# Mutations in a nanobody directed at a Rubrivirga DUF5335 family protein

The target was a DUF5335 family protein from unclassified Rubrivirga, with the sequence: MATRSLDRTDWNDYFDTFSKDRIEGGDVGKAHVRVLSEENGDQVLADWLPLHGLTYDPKDDLFEVAMEGMDHLVNNPTEIHVKDDGDLPSFEVVRKDGDREVIELKK

The starting nanobody (VHH), numbered sequentially along its chain, was: QVQLQESGGGLVQPGGSLRLSCAASGSTSSIRFMGWYRQPPGKQREWVATIFSDGRTYYADSVKGRFAISRDNAKNTVYLQMNDLKPEDTAVYYCNAFAGGRRSWGQGTQVTVSS

Folding the sequences together gives this model.
């Protein structure tokens, strides 16, 4: 399946549902997080750390990757894209400065 | 749902210490971990420290050796002991809890490190 953009008004419900159904449900156990920057290239922030949740807080405009060993926030994300071409989706979160964070998932 | 109340912020001299408290109420039995974040003036909110329900603790590099997170299970309260405070530690500090697949945030407490 192709990459699609999530409507901002759906972010909170999408990730709460995903965290409850797929992460707490045991389908997703680890996350790999990279930052893609035109200036700085591809940088790995988290290399398959245990994942506890993906959440979006609309009140404070924060996207959050809750991992064991580190916790990671994206402030004021401008776009979130979903790639649903396998058993587990991957996400691309566009930062306010235009850099992109790619979140890949595995069991 | 979990409600969080921070306290202990204030004005302190460089090199000083403060202890922040975060009291949790509501559906506290489902809390998997709690932590502290901070938002410096004009900057993005950043992670500071996390404590898991099994007692494991983790810290951002910028605070390791100076800050200590702890928990009093009987009071459902998490503490952040901040030592050797520096001007760059000035921020609104937010308590956070992860429970039942959701994050809850407190309203924040101001810490100002200034001479």
């Amino acid at each position: 399946m192709a990459t699609r953009s999530l409507d901002r008004t759906d972010w909170n419900d999408y990730f709460d549902t995903f965290s409850k159904d797929r992460i707490e449900g045991g389908d997703v156990g680890k996350a790999h997080v990279r930052v893609l920057s035109e200036e700085n290239g591809d940088q790995v922030l988290a290399d398959w750390l245990p994942l506890h949740g993906l959440t979006y807080d609309p009140k404070d405009d924060l996207f959050e990757v809750a991992m064991e060993g580190m916790d990671h926030l994206v402030n004021n994300p401008t776009e979130i894209h979903v790639k649903d071409d396998g058993d587990l989706p991957s996400f691309e979160v566009v930062r306010k400065d235009g850099d992109r964070e790619v979140i890949e998932l595995k069991k | 749902q979990v409600q969080l109340q921070e306290s202990g912020g204030g004005l302190v001299q460089p090199g000083g210490s403060l202890r922040l408290s975060c009291a949790a109420s509501g559906s506290t039995s489902s809390i998997r971990f709690m932590g502290w974040y901070r938002q410096p003036p004009g900057k993005q909110r950043e992670w500071v420290a996390t404590i898991f329900s099994d007692g494991r603790t983790y810290y951002a590099d910028s605070v390791k050796g100076r800050f200590a997170i702890s928990r009093d299970n009987a009071k459902n309260t998490v503490y952040l002991q901040m030592n050797d405070l520096k001007p760059e530690d000035t921020a609104v500090y937010y308590c956070n809890a992860f429970a039942g697949g959701r994050r809850s945030w407190g309203q924040g407490t101001q810490v100002t490190v200034s001479s």

All structures and binding effects described here were computed, not measured.

(1) Checked in silico, p.Phe98Glu looked like a downgrade from the starting design, which served as the first template. Phe98, in the binder's CDR3, had rested against target His52 and Gly53, whereas the mutant could not be placed reliably on the target. A glycine leaves backbone exposed for a flat ring to cover, and a carboxylate, which is costly to remove from water, was probably a poor substitute. The mutation was dropped.

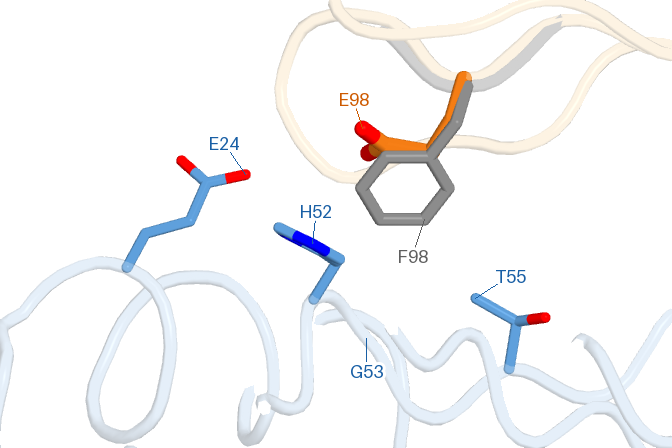
Close-up of p.Phe98Glu laid onto the template's pose, with the old side chain in gray, the new one in orange and target Glu24, His52, Gly53 and Thr55 in blue. In every panel, a dashed line is a polar contact in that particular model; the description keeps to bonds found in a majority of the models.

(2) When p.Tyr58Ser/p.Arg103His was introduced, the predicted complex was weaker. In the template, CDR2 Tyr58 lay against target Glu68 and Gly69, and CDR3 Arg103 formed salt bridges with target Glu64 and Asp71. No dependable binding mode emerged for the mutant, which was set aside. Serine lacks the ring, and histidine is shorter than arginine and mostly uncharged, so either mutation could have been responsible.

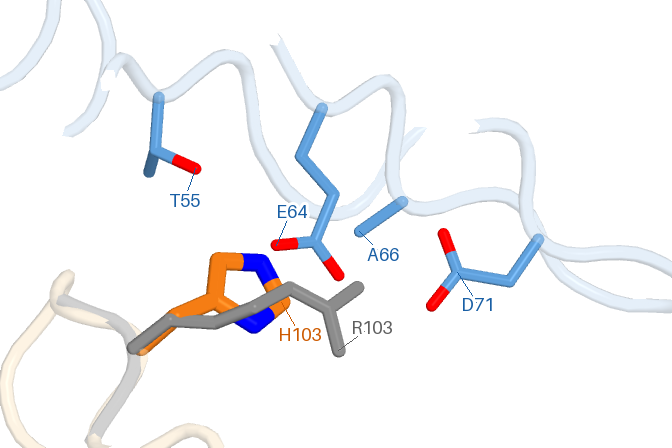
Close-up of p.Arg103His laid onto the template's pose, with target Thr55, Glu64, Ala66 and Asp71.

(3) Carrying p.Tyr58Gly, the nanobody was expected to bind more weakly than the template, which was retained. This mutation removed only the side chain that had covered the target loop at Glu68 and Gly69, and it was enough to leave the binder's placement uncertain. The ring therefore appeared to matter, although glycine may also have loosened the binder's backbone.

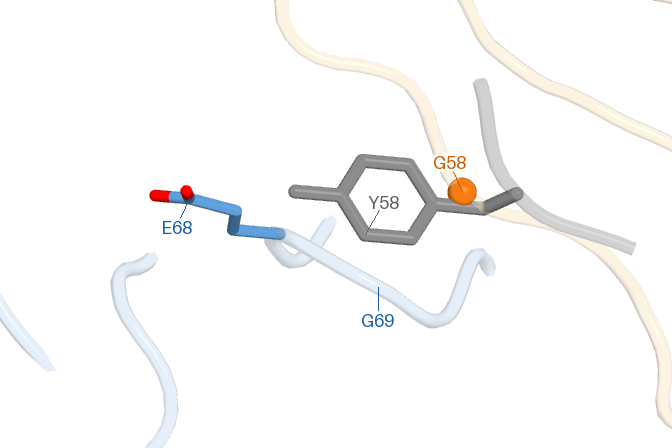
Close-up of p.Tyr58Gly beside target Glu68 and Gly69.

(4) On computational assessment, p.Phe52Ile/p.Tyr58His appeared to be a step down and was not kept. Binder Phe52 had contacted target His52 and Glu68, sharing the latter with binder Tyr58. The mutant gave no trustworthy complex from which to read new contacts. Both replacements were smaller and may have covered this patch less well, but their effects could not be separated.

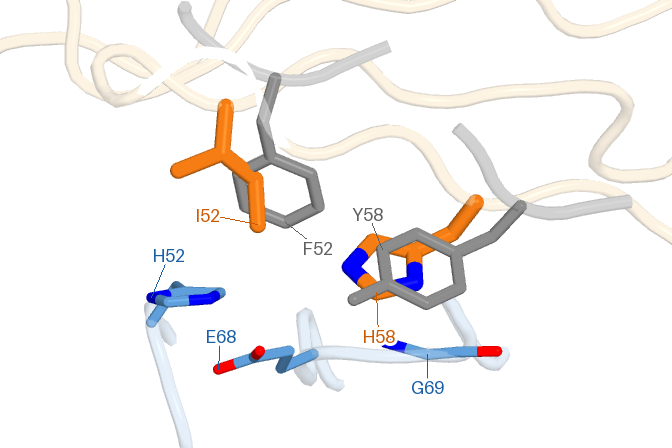
Close-up of p.Phe52Ile/p.Tyr58His with target His52, Glu68 and Gly69.

(5) With p.Gly100Asp introduced, the modelled complex was tighter, and this mutant became the template. The new CDR3 aspartate only grazed target Glu24, as the glycine had, while binder Arg32 ceased to pack against target His52. These contacts did not explain the gain. Replacing glycine may have restricted the loop's flexibility, but that remained a conjecture.

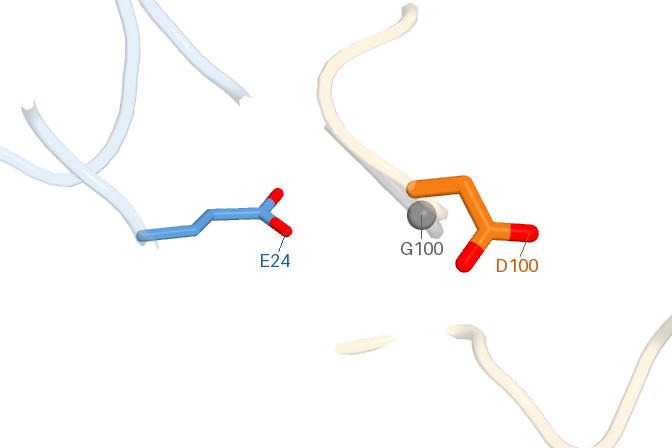
Close-up of p.Gly100Asp near target Glu24.

(6) Bearing p.Phe52Tyr/p.Gly101Tyr, the nanobody was predicted to bind far more strongly than the template. Binder Tyr52 preserved the packing against target His52 and Glu68 and added a hydrogen bond to that histidine. In CDR3, Gly101 had offered a backbone hydrogen bond to target Glu24, whereas Tyr101 lay across the target's helical residues Asp16, Ser19, Lys20 and Glu24. Contact with target Ala66 passed from binder Phe33 to Phe98, and binder Trp105 lost its hydrogen bond to target Asp57. Tyrosine plausibly suited both polar sites by combining a broad ring with a hydroxyl, though neither mutation could be credited alone. Both were carried forward.

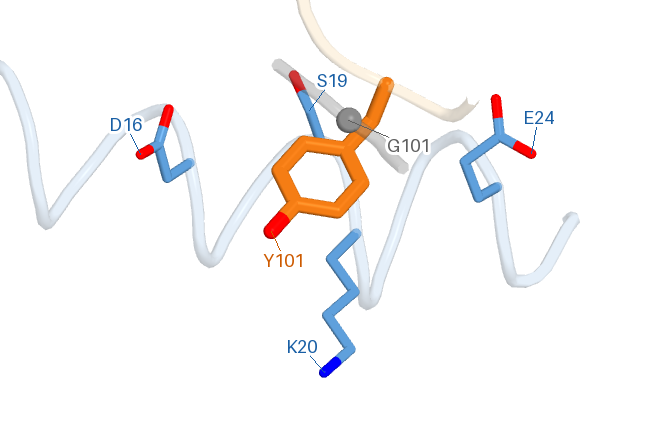
Close-up of p.Gly101Tyr with target Asp16, Ser19, Lys20 and Glu24.

(7) Evaluated in silico, p.Tyr52Leu/p.Asp100Glu looked about level with the template, which stayed in place. Binder Leu52 still leaned on target Glu68 but gave up both the packing and the hydrogen bond with target His52. Binder Glu100 merely brushed target Glu24 and His52. Unless the two mutations offset each other, the tyrosine's hold on that histidine was dispensable in this background.

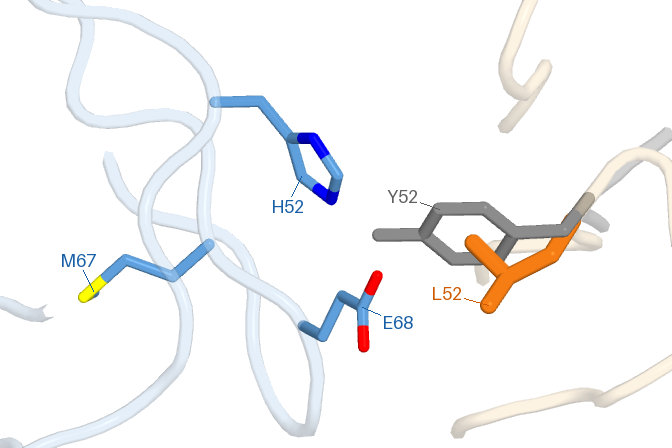
Close-up of p.Tyr52Leu with target His52, Met67 and Glu68.

(8) When p.Ser53Asp/p.Asp100Ala was introduced, the computed complex was tighter, and both mutations entered the template. Binder position 53 made no lasting contact as either serine or aspartate. Binder Ala100 remained at the fringe of target Glu24, and Tyr101 stopped packing against that residue. The contacts thus offered no clear explanation. Removing a negative charge near a glutamate might have helped, but aspartate had itself outperformed glycine here, and an indirect effect of Asp53 on CDR2 was also possible.

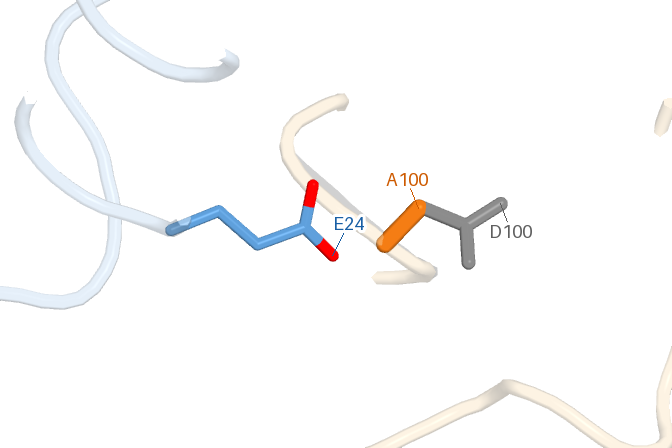
Close-up of p.Asp100Ala near target Glu24.

(9) Carrying p.Tyr58Trp/p.Arg103Gly, the nanobody was predicted to be a much weaker binder than the template and was discarded. Binder Gly103 scarcely reached target Thr55 and Glu64, and the arginine's salt bridges to Glu64 and Asp71 were gone. Binder Trp58 contacted target Gly69 but no longer Glu68. In the framework, Trp47 came away from target Met70 and Asp71, and a Tyr37 hydrogen bond moved from the backbone of target His72 to that of Asp71. New contacts from binder Phe33 and Tyr52 did not compensate. Depriving the acidic pair of its positive partner was a plausible cause, although the bulkier tryptophan may have contributed.

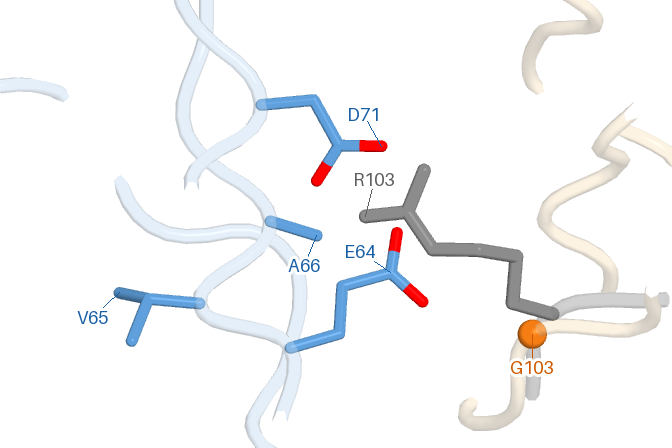
Close-up of p.Arg103Gly with target Glu64, Val65, Ala66 and Asp71.

(10) In silico, p.Phe33Tyr/p.Phe98Leu looked like a major downgrade, so the template stood. Binder Leu98 still met target His52 but not Gly53 or Ala66. In CDR1, Tyr33 exchanged the phenylalanine's contact with target His52 for packing against Ala66 and a hydrogen bond to Asp71. Binder Tyr37 gained a hydrogen bond to target Glu64, but binder Tyr37, Tyr52 and Trp105 lost theirs to target His72, His52 and Glu64, respectively. Leucine may have been unable to span the surface covered by the ring, or the added hydroxyl may have disturbed its neighbours.

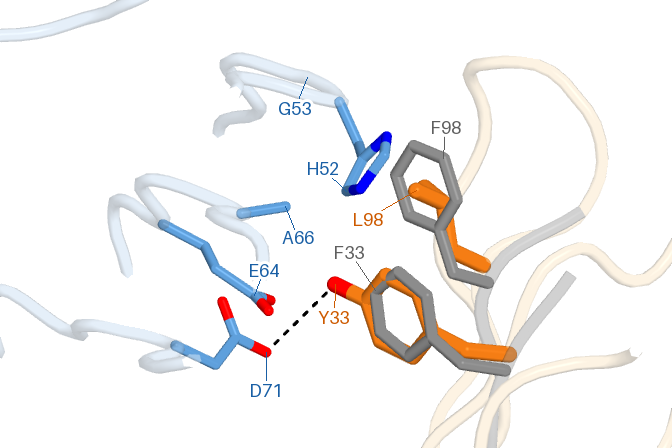
Close-up of p.Phe33Tyr/p.Phe98Leu with target His52, Gly53, Glu64, Ala66 and Asp71.

(11) Once p.Phe98Lys/p.Tyr101Ser was introduced, the predicted complex was far weaker, and neither mutation was kept. CDR3 lost two rings, one from target His52, Gly53 and Ala66 and the other from target Asp16, Ser19 and Lys20. The mutant had no well-defined position on the target. Lysine presumably brought charge into a site better suited to a nonpolar group, while serine was probably too small to cover the helix.

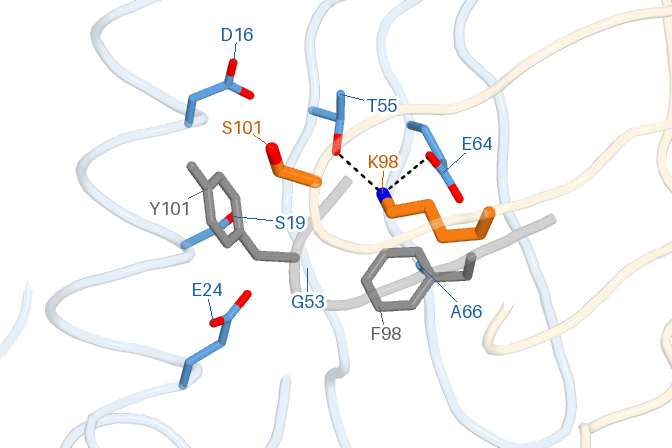
Close-up of p.Phe98Lys/p.Tyr101Ser with target Asp16, Ser19, Glu24, Gly53, Thr55, Glu64 and Ala66.

(12) With p.Tyr52His/p.Phe98Met, the nanobody was expected to bind far less strongly than the template, which was unchanged. Binder Tyr52 had packed against target His52 and Glu68 and hydrogen-bonded to His52 and the Met67 backbone; its replacement made only glancing contact with His52 and Glu68. Binder Met98 likewise only skimmed target Gly53 and Ala66. Binder Arg32 gained a hydrogen bond to the target His52 backbone, but Tyr37 lost its bond to target His72, and Trp105 left target Leu73. Since leucine had seemed tolerable at binder position 52, suspicion fell more on Met98, without clearing the histidine.

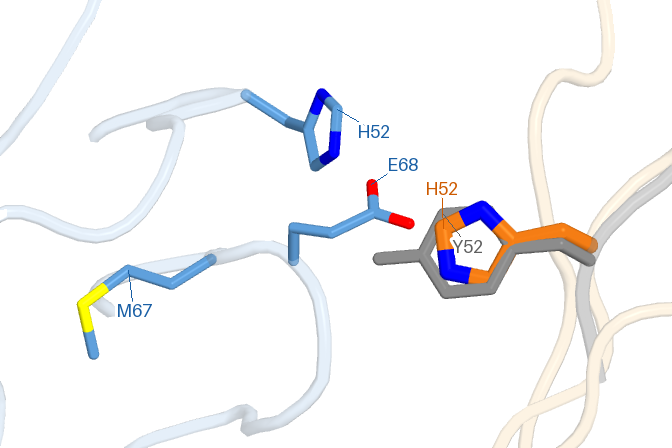
Close-up of the binder's p.Tyr52His with target His52, Met67 and Glu68.

(13) Checked computationally, p.Arg56Glu/p.Tyr58Arg appeared to be a large setback and was dropped. In the template, binder Arg56 formed a salt bridge with target Glu68, while Tyr58 lay over Glu68 and Gly69. The mutant could not be positioned with any certainty. Glu56 would have faced a like charge, and the new arginine at position 58 apparently could not make up for the original salt bridge and ring.

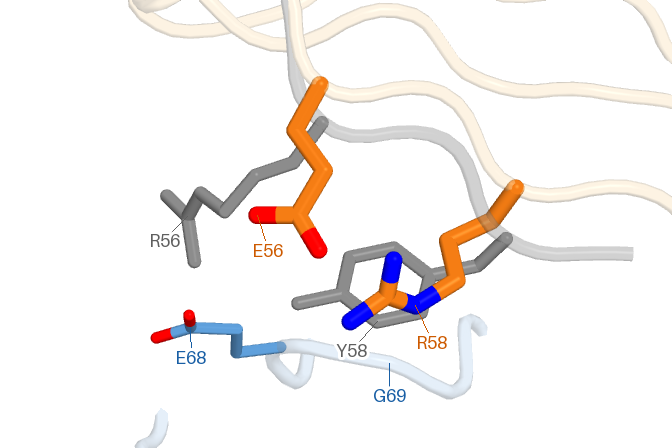
Close-up of p.Arg56Glu/p.Tyr58Arg beside target Glu68 and Gly69.

(14) When p.Phe98Ser was introduced, the modelled complex was much weaker, and the template was retained. Binder Ser98 made no persistent contact where phenylalanine had covered target His52, Gly53 and Ala66. The hydrogen bonds from binder Tyr37 to the target His72 backbone and from binder Tyr52 to target His52 also disappeared. As a single mutation, this isolated the importance of Phe98 and suggested that its ring helped seat the surrounding interface.

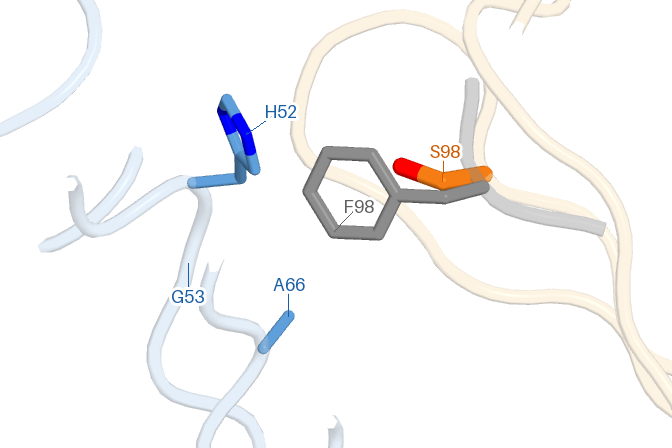
Close-up of p.Phe98Ser with target His52, Gly53 and Ala66.

(15) Carrying p.Thr50Gly/p.Arg102Gly, the nanobody had a far lower predicted affinity than the template and was not taken further. Binder Thr50 had made only marginal contact with target Asp71, whereas Arg102 had formed a salt bridge with target Asp16. No reliable arrangement was found for the mutant. Loss of that charge pair was the simplest reading, although two new glycines could also have made CDR2 and CDR3 more mobile.

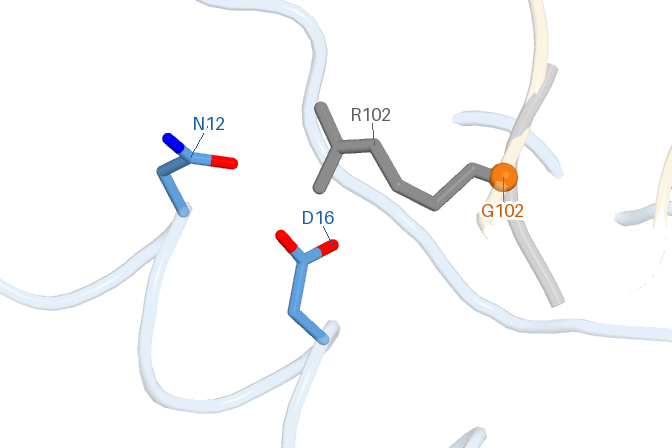
Close-up of p.Arg102Gly laid onto the template's pose, with target Asn12 and Asp16.

(16) Assessed in silico, p.Phe98His/p.Tyr101Trp looked like a steep downgrade, and the template remained. Binder Trp101 covered target Asp16, Ser19 and Lys20, as tyrosine had. Binder His98 traded packing against target His52, Gly53 and Ala66 for a hydrogen bond to Glu64, while binder Tyr37 and Tyr52 lost their bonds to the target backbone at His72 and Met67. The contacts suggested that a polar ring could not stand in for Phe98, although a cost from the larger tryptophan was not excluded.

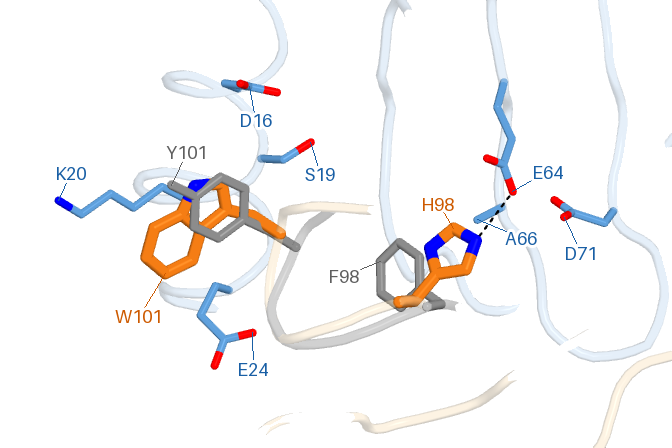
Close-up of p.Phe98His/p.Tyr101Trp with target Asp16, Ser19, Lys20, Glu24, Glu64, Ala66 and Asp71.

(17) With p.Tyr101Lys/p.Arg102Thr introduced, the computed complex was far weaker, and the mutant was set aside. The mutations removed the binder's ring from target Asp16, Ser19 and Lys20, together with its salt bridge to Asp16, and the resulting binding mode was unresolved. Although lysine preserved the loop's net charge, it may have been repelled by target Lys20. Shape and charge placement therefore seemed to count for more than overall charge.

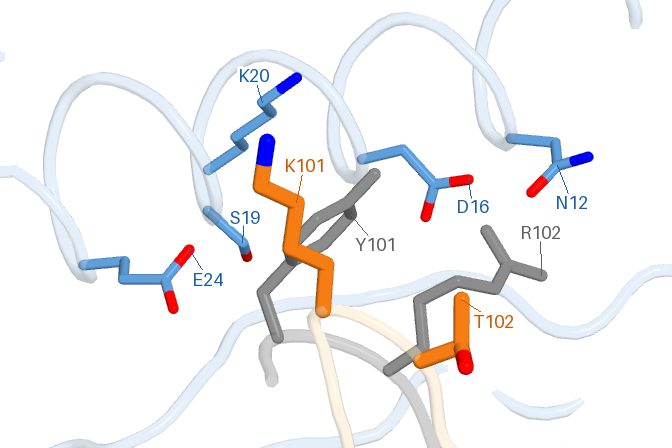
Close-up of p.Tyr101Lys/p.Arg102Thr laid onto the template's pose, with target Asn12, Asp16, Ser19, Lys20 and Glu24.

The best design overall was mutant 8, which differed from the starting nanobody by p.Phe52Tyr/p.Ser53Asp/p.Gly100Ala/p.Gly101Tyr. It was predicted to bind far better than the start, and its interface was modelled with confidence. Its sequence was: QVQLQESGGGLVQPGGSLRLSCAASGSTSSIRFMGWYRQPPGKQREWVATIYDDGRTYYADSVKGRFAISRDNAKNTVYLQMNDLKPEDTAVYYCNAFAAYRRSWGQGTQVTVSS

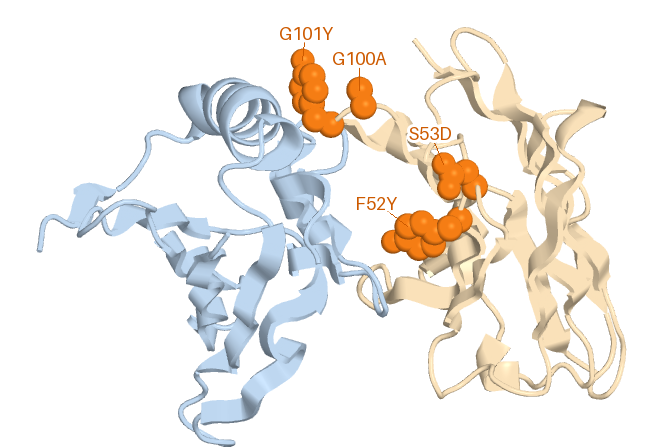
The whole final complex, with the target in pale blue, the binder in pale orange and the side chains that differ from the start as orange spheres.

Taken together, the predictions favored a binder that laid aromatic rings on this target and met its acidic residues with arginines. Single mutations supported Phe98 over target His52, Gly53 and Ala66, and Tyr58 over target Glu68 and Gly69. Paired mutations pointed, less directly, to Arg56 opposite target Glu68, Arg102 opposite Asp16, and Arg103 opposite Glu64 and Asp71. The largest predicted gain came with binder Tyr101 on the target helix together with Tyr52, although a leucine at position 52 that still reached target Glu68 seemed acceptable. Binder Ala100 and Asp53 were favored jointly, for reasons the contacts did not reveal. Framework Tyr37, Gln44, Arg45, Trp47 and Trp105 completed the interface around target Leu62, Asp71, Leu73 and Asn75, but were never varied.

The predictions disfavored every mutant that replaced binder Phe98, whether with a charged, polar or aliphatic residue, and every mutant that replaced Tyr58 or Tyr101, even with tryptophan, though most of these carried a second mutation. They also argued against removing the arginines at positions 56, 102 and 103, placing an acid opposite target Glu68, or giving up broad ring packing for an isolated hydrogen bond.